Designing a nanobody against a DUF2384 domain-containing protein

How does a nanobody grip a surface where greasy side chains lie among charged and polar ones, partly on helices and partly on loops? That was the chemical problem posed by this site on a DUF2384 domain-containing protein. Burying nonpolar surface generally helps binding, while stripping water from a polar group is costly unless it finds a new partner.

The target sequence: MAGQLQDVSIPHDVQERTALVTFIKIAEAWGLTTDQQIVLLGAPARSTFFKWKKEGGAIPSDTLERISHVFSIYKCLNILFPDPQRADQWIKRENKYWHGRSALDHMMKGRMADLIDVRRYLDAQRGG

The starting nanobody: QVQLVESGGGLVQAGGSLRLSCAASGIILLIIAMGWYRQAPGKERELVAGIRRYEPSTYYADSVKGRFTISRDNAKNTVYLQMNSLKPEDTAVYYCAAEEVGGTSFSYWGQGTQVTVSS

Backbone model:
């Protein structure tokens, strides 16, 4: 298959910054506060989070994995909900599966597994 | 997912100009790069120009540098290829392509638009 822009190799730190910027765009679409974004990323210090935003740099592999789960959740939502506004609002809606809490509330518990739970829930809705 | 719709192709005399457009729709927040490929009859598809969505970075094939300009309008989710000083060798089907974050290759392709440059 024809490749990406491989003739102009993307430095590793640019790849990490691109992932972080994409995460922030999703978080903004979901209406998340900076504090909520920090929880999703594994609770880095605020100064570290802003340094990553400005410069990129050594983002831990655990944080990059969390970001990848957020990408998958966002993608699943936009497959499940043709209306982008409904897709973006879902993360905050109360959900019986989490006993009236939202998927966002569940993820705010802060563990990698909490993100994976939401991802698996959405995958099951697609499969059906 | 993501749909890419090209427009702006056509027949033009050598030395002329064309502007191609590619409108993206669907799950566009995950798109981190878009570009233009072309394929002439009997030749392999080649990357002509690319632009990254979240940083100021562009790519041009040597054969088009100085003549083609890629740009984007993120509010309209549209990428443009301004083609100036067109030559018969630029004749090809031009394809818009998009790369998703975390992907290893361009994952989405348009249907293509024909550009024909006559002498």

Every structure and outcome here was computed, and no binding was measured. Residues are numbered sequentially along each chain, without an antibody numbering scheme.

At the start, the binder's CDR1 lay against target residues including K25, I26, F71 and Y74. CDR2 reached target I10, T18 and V21, and E100 in CDR3 formed a salt bridge with target K75. Each round made substitutions in the best binder so far, called the parent sequence.

1. Judged against the starting sequence, S57W in CDR2 conferred improved predicted binding. Serine had made no lasting contact, whereas tryptophan lay against target V8 and I10. Its broad ring probably covered nonpolar surface that serine could not reach. This variant became the parent sequence.

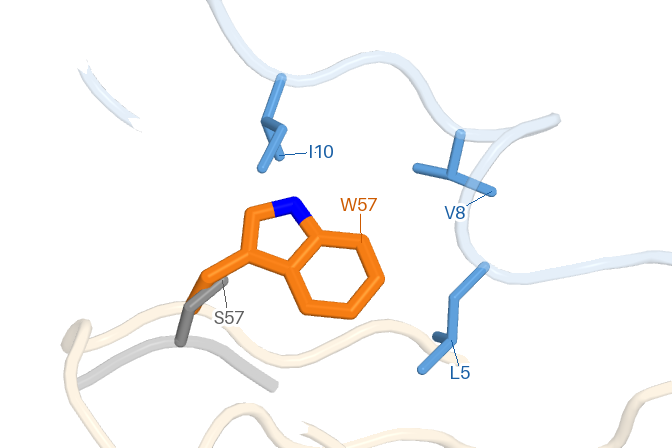
S57W beside target L5, V8 and I10, with the old side chain in gray, the new one in orange and target residues in blue. The close-ups each come from a single predicted structure, whose polar contacts are dashed; only those that persist from model to model count as bonds in the text.

2. Benchmarked against the parent sequence, L30S+I32R+E55S+E99L ranked far lower for predicted binding. Binder L30 had touched target Y74 and K75, while binder I32 and E55 had both engaged target T18. The variant could not be placed reliably, so its contacts were unknown. Losing two hydrophobic CDR1 side chains was one plausible cause, and the parent sequence stood.

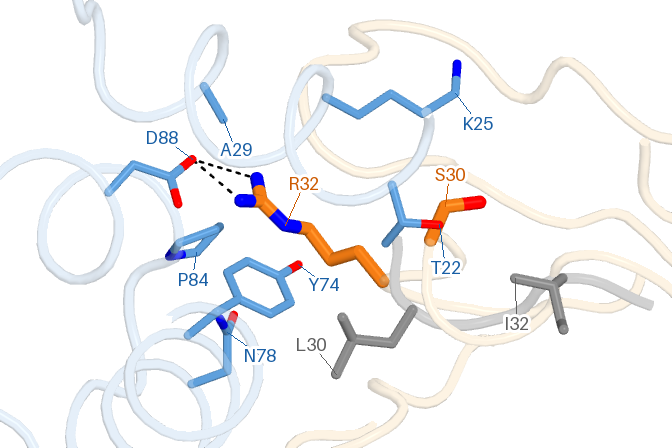
L30S and I32R, with target residues including T22, K25, Y74 and N78.

3. Following E55L+E99F, the binder was predicted to bind more tightly. In CDR2, E55 had touched target V14 and hydrogen-bonded to T18; leucine instead rested against R17 and T18. In CDR3, E99 had only grazed target L5, which phenylalanine now met properly. Replacing carboxylates near nonpolar surface may have lowered the cost of shedding water, though neither substitution was tested alone. Both were carried forward.

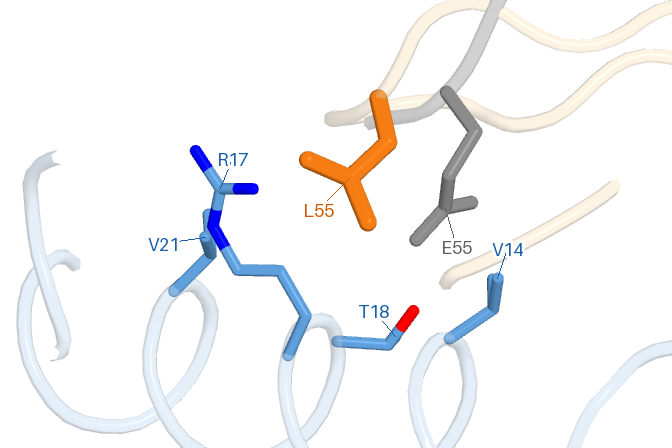
E55L among target V14, R17, T18 and V21.

4. In silico, I27V in CDR1 lowered affinity for the target. Isoleucine had reached target Y74 and N78, but valine, one carbon smaller, kept only N78. The lost contact with the aromatic ring probably accounted for the decline, and isoleucine stayed.

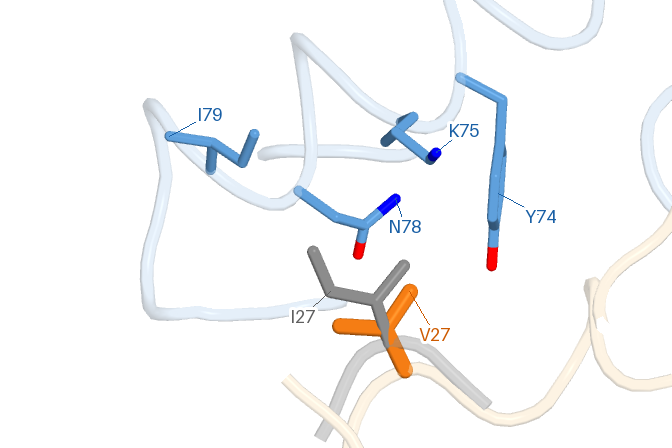
I27V near target Y74, K75, N78 and I79.

5. In the I28T+A33L+R52S+R53I variant, the binder's modelled hold was stronger. Two previously idle CDR1 positions joined in, with T28 meeting target Y74 and L33 meeting target L5. In CDR2, R52S gave up contacts with target I10 and V14 and a hydrogen bond to T18, while position 53 had no stable contact before or after. The binder shifted, losing touches on target N78 and I79 but gaining others, including a hydrogen bond from its L29 backbone to target Y74. The benefit may have come from this overall reseating, and all four substitutions entered the parent sequence.

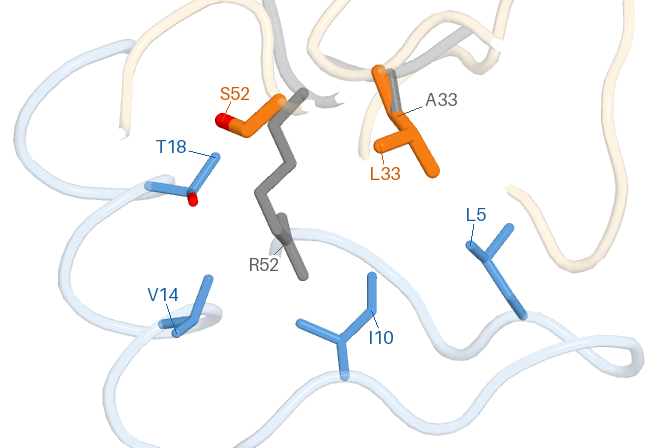
R52S and A33L with target L5, I10, V14 and T18.

6. For L29F+L55R, the direction of predicted binding was steeply downward. Binder L29 had nestled against target K25, I26 and Y74, and binder L55 against target V14, R17 and T18. No trustworthy arrangement emerged for the variant. Phenylalanine might have crowded its site, or arginine might have been repelled by target R17. Neither was kept.

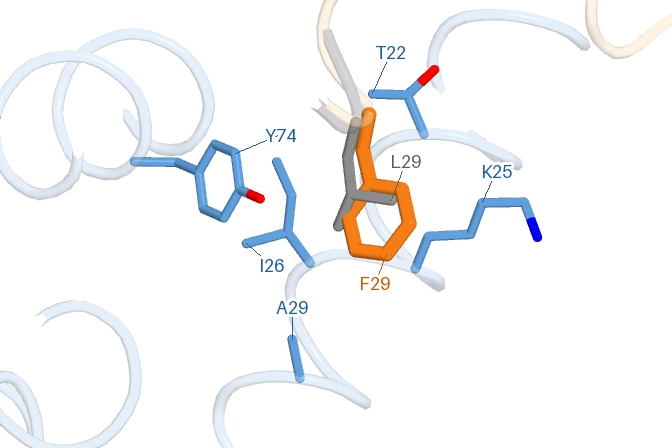
L29F with target T22, K25, I26, A29 and Y74.

7. Compared with the parent sequence, L29P+L30I+V101L+G102L conferred greatly diminished binding in the prediction. Proline kept leucine's neighbours but lost the backbone hydrogen bond to target Y74. Binder I30 exchanged target F71 and Y74 for T22. Both new CDR3 leucines touched target F71 in a shifted pose, but the backbone bond between binder G102 and target M1 was gone. Added packing apparently could not repay these losses, and the set was dropped.

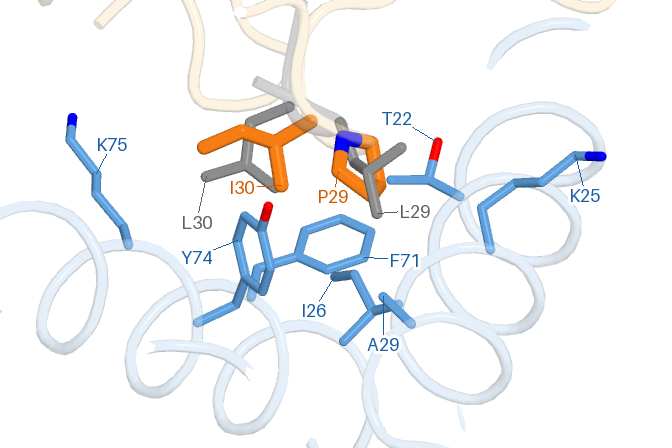
L30I and L29P with target residues including K25, I26, F71, Y74 and K75.

8. Set beside the parent sequence, T28I+Y54F+L55M+G102K ranked much lower for computed binding. Binder positions 28, 54 and 55 let go of target Y74, T22 and T18, respectively, and lysine merely brushed target Q15 and F71. The binder moved, and the backbone bonds to target M1 and Y74 both disappeared. The damage could not be assigned to one substitution, and none was retained.

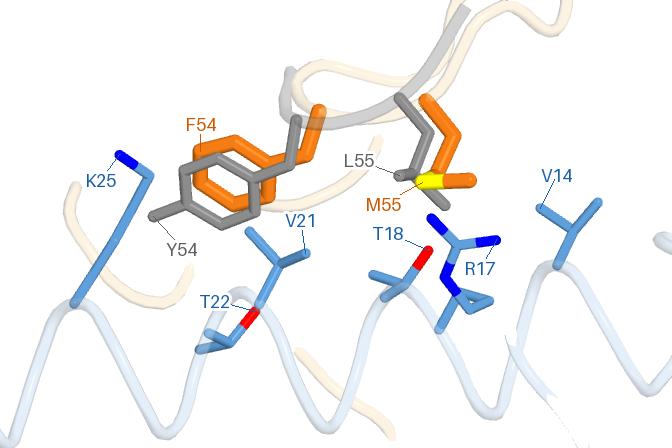
L55M and Y54F with target V14, R17, T18, V21, T22 and K25.

9. After L30I+I32S+L33A+W57S, the binder was expected to bind far less tightly. Restoring the original alanine and serine removed their positions' contacts with target L5 and with V8, I10, P11 and V14. Binder S32 scarcely reached target T18, and binder I30 lost target F71 as the pose shifted. The smaller side chains probably left too much nonpolar surface uncovered. The parent sequence remained.

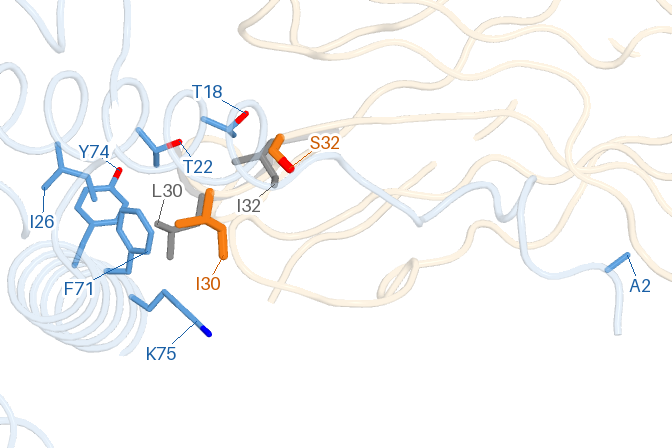
L30I and I32S with target residues including A2, T18, F71, Y74 and K75.

10. By computation, L29R+Y54A+F99Y+F106P sharply lowered affinity. The nanobody adopted a different pose, in which R29 hydrogen-bonded to target Y74 and N78 and formed a salt bridge with D88. Binder A54 kept only target K25, and binder positions 99 and 106 both left target L5. The new polar contacts seemed a poor trade for the original packing, and the variant was set aside.

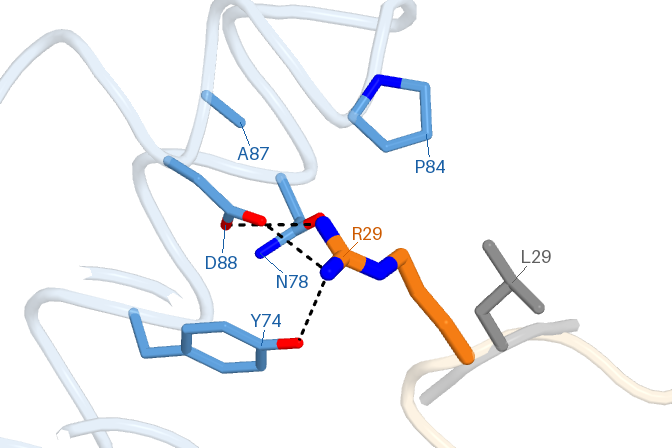
L29R with target Y74, N78, P84, A87 and D88, with the old binder laid onto the new pose.

11. With L29F+V101D, the predicted grip was weaker. Phenylalanine still touched target K25, I26 and Y74, but without the backbone hydrogen bond. Aspartate stayed against target F71, probably an uncomfortable place for a charge. Since L29F allowed a defined pose here, L55R may have contributed to the larger fall in round 6. The parent sequence was unchanged.

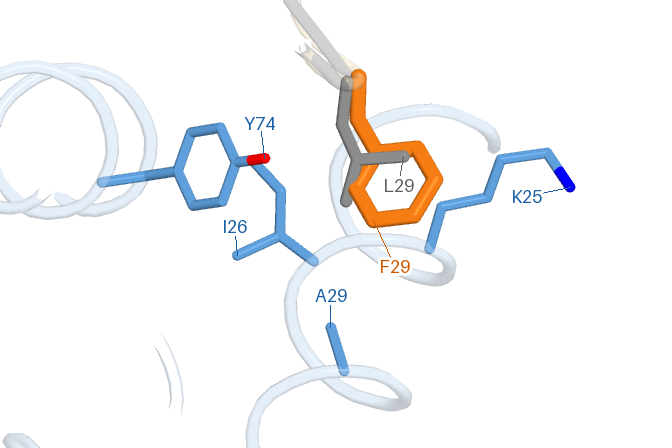
L29F beside target K25, I26, A29 and Y74.

12. For L29P+Y54E, predicted binding pointed strongly downward. Proline retained only its contact with target Y74, without the hydrogen bond. Glutamate gained a salt bridge with target K25 but lost T22, and the binder shifted. Surface salt bridges compete with water, which may be why this one did not compensate. The pair was discarded.

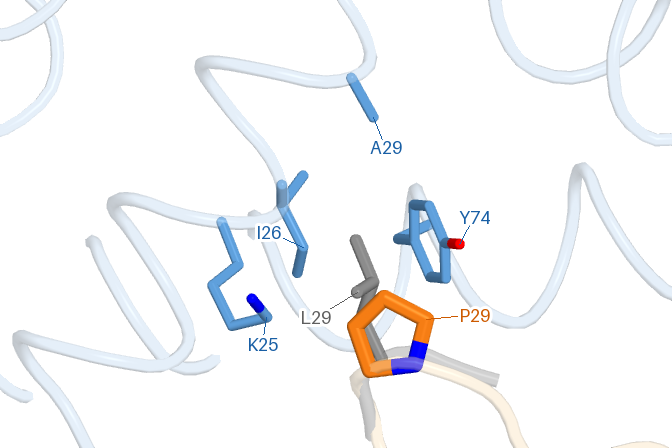
L29P beside target K25, I26, A29 and Y74.

13. Relative to the parent sequence, L29S+L55Y conferred much poorer modelled binding. Serine lost target K25 and I26 along with the bond to Y74, and tyrosine lost target T18. Binder T104 and F106 gained backbone hydrogen bonds to target L5 and G3, but binder L33 and F106 no longer packed against L5. Lost hydrophobic burial probably outweighed the new bonds, and the parent sequence stood.

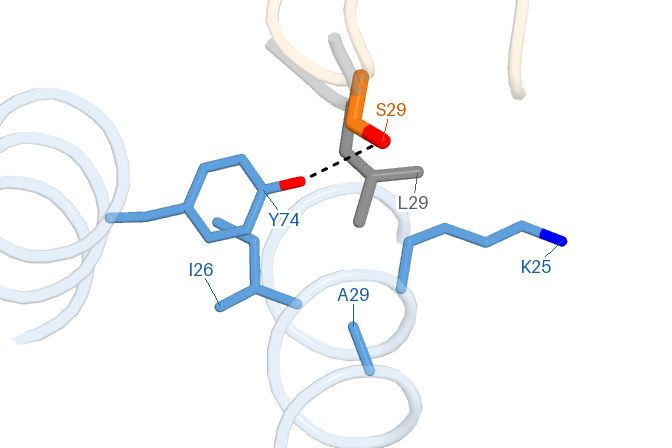
L29S beside target K25, I26, A29 and Y74.

14. Benchmarked against the parent sequence, Y54I+L55I+F99L+G102P ranked lower for predicted binding. Binder I54 traded target T22 and K25 for T18, binder I55 kept only target V14, and binder L99 still reached target L5. Proline touched target F71, but the shifted complex lacked the backbone bonds to target M1 and Y74. Hydrophobic character alone was apparently insufficient without the matching shape. Nothing was carried forward.

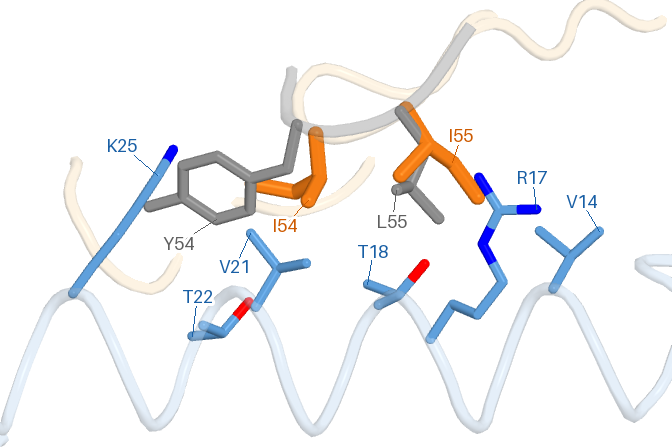
L55I and Y54I with target V14, R17, T18, V21, T22 and K25.

15. Following W57Y+V101I, the binder was predicted to bind about as tightly as the parent sequence. Tyrosine kept only target P11 from tryptophan's broad patch, while isoleucine added target A19 alongside F71. A loss and a gain may have cancelled, though the contacts alone did not explain the tie. The parent sequence was retained.

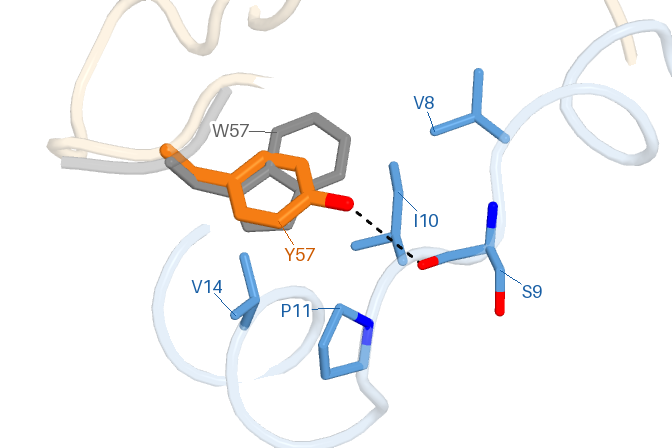
W57Y with target V8, S9, I10, P11 and V14.

The best design overall was the one from round 5, carrying I28T+A33L+R52S+R53I+E55L+S57W+E99F. Its predicted binding was far better than that of the starting nanobody, and its interface was modelled with confidence.

Its sequence: QVQLVESGGGLVQAGGSLRLSCAASGITLLIILMGWYRQAPGKERELVAGISIYLPWTYYADSVKGRFTISRDNAKNTVYLQMNSLKPEDTAVYYCAAFEVGGTSFSYWGQGTQVTVSS

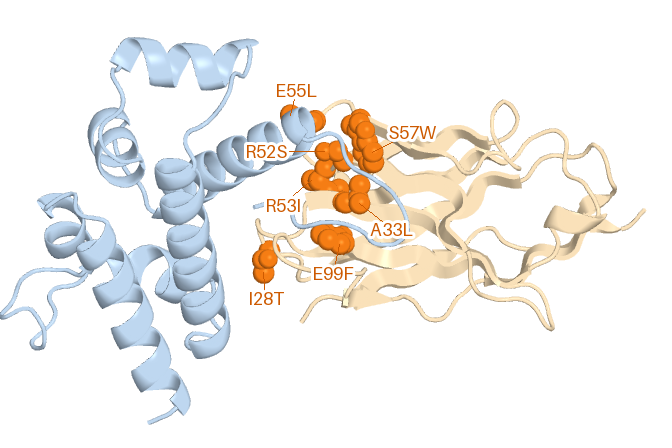
The whole final complex, with the target in pale blue, the binder in pale orange and side chains that differ from the start as orange spheres.

So what did this target want? The predictions favored hydrophobic cover for its N-terminal stretch, with binder L33, F99 and F106 around target L5, and a large aromatic at binder position 57 over target V8, I10, P11 and V14. Tryptophan there was the only gain shown by a lone substitution, although tyrosine was tolerated alongside V101I.

Along the helices, they favored tyrosine at binder position 54 against target V21, T22 and K25, and leucine at 55 against target V14, R17 and T18. They also favored an aliphatic CDR1, with isoleucine at 27 and 32 and leucine at 29 and 30. Binder L29 combined packing with a backbone bond to target Y74, and every variant that replaced it fared worse, though always in company with other substitutions. In CDR3, the favored design kept a nonpolar residue at 101 against target F71 and a glycine at 102 bonded to target M1. The salt bridge from binder E100 to target K75 was present too, but was never tested.

The predictions argued against shrinking the hydrophobic side chains, putting charges in their place, or trading the backbone hydrogen bonds at binder positions 29 and 102 for new contacts elsewhere.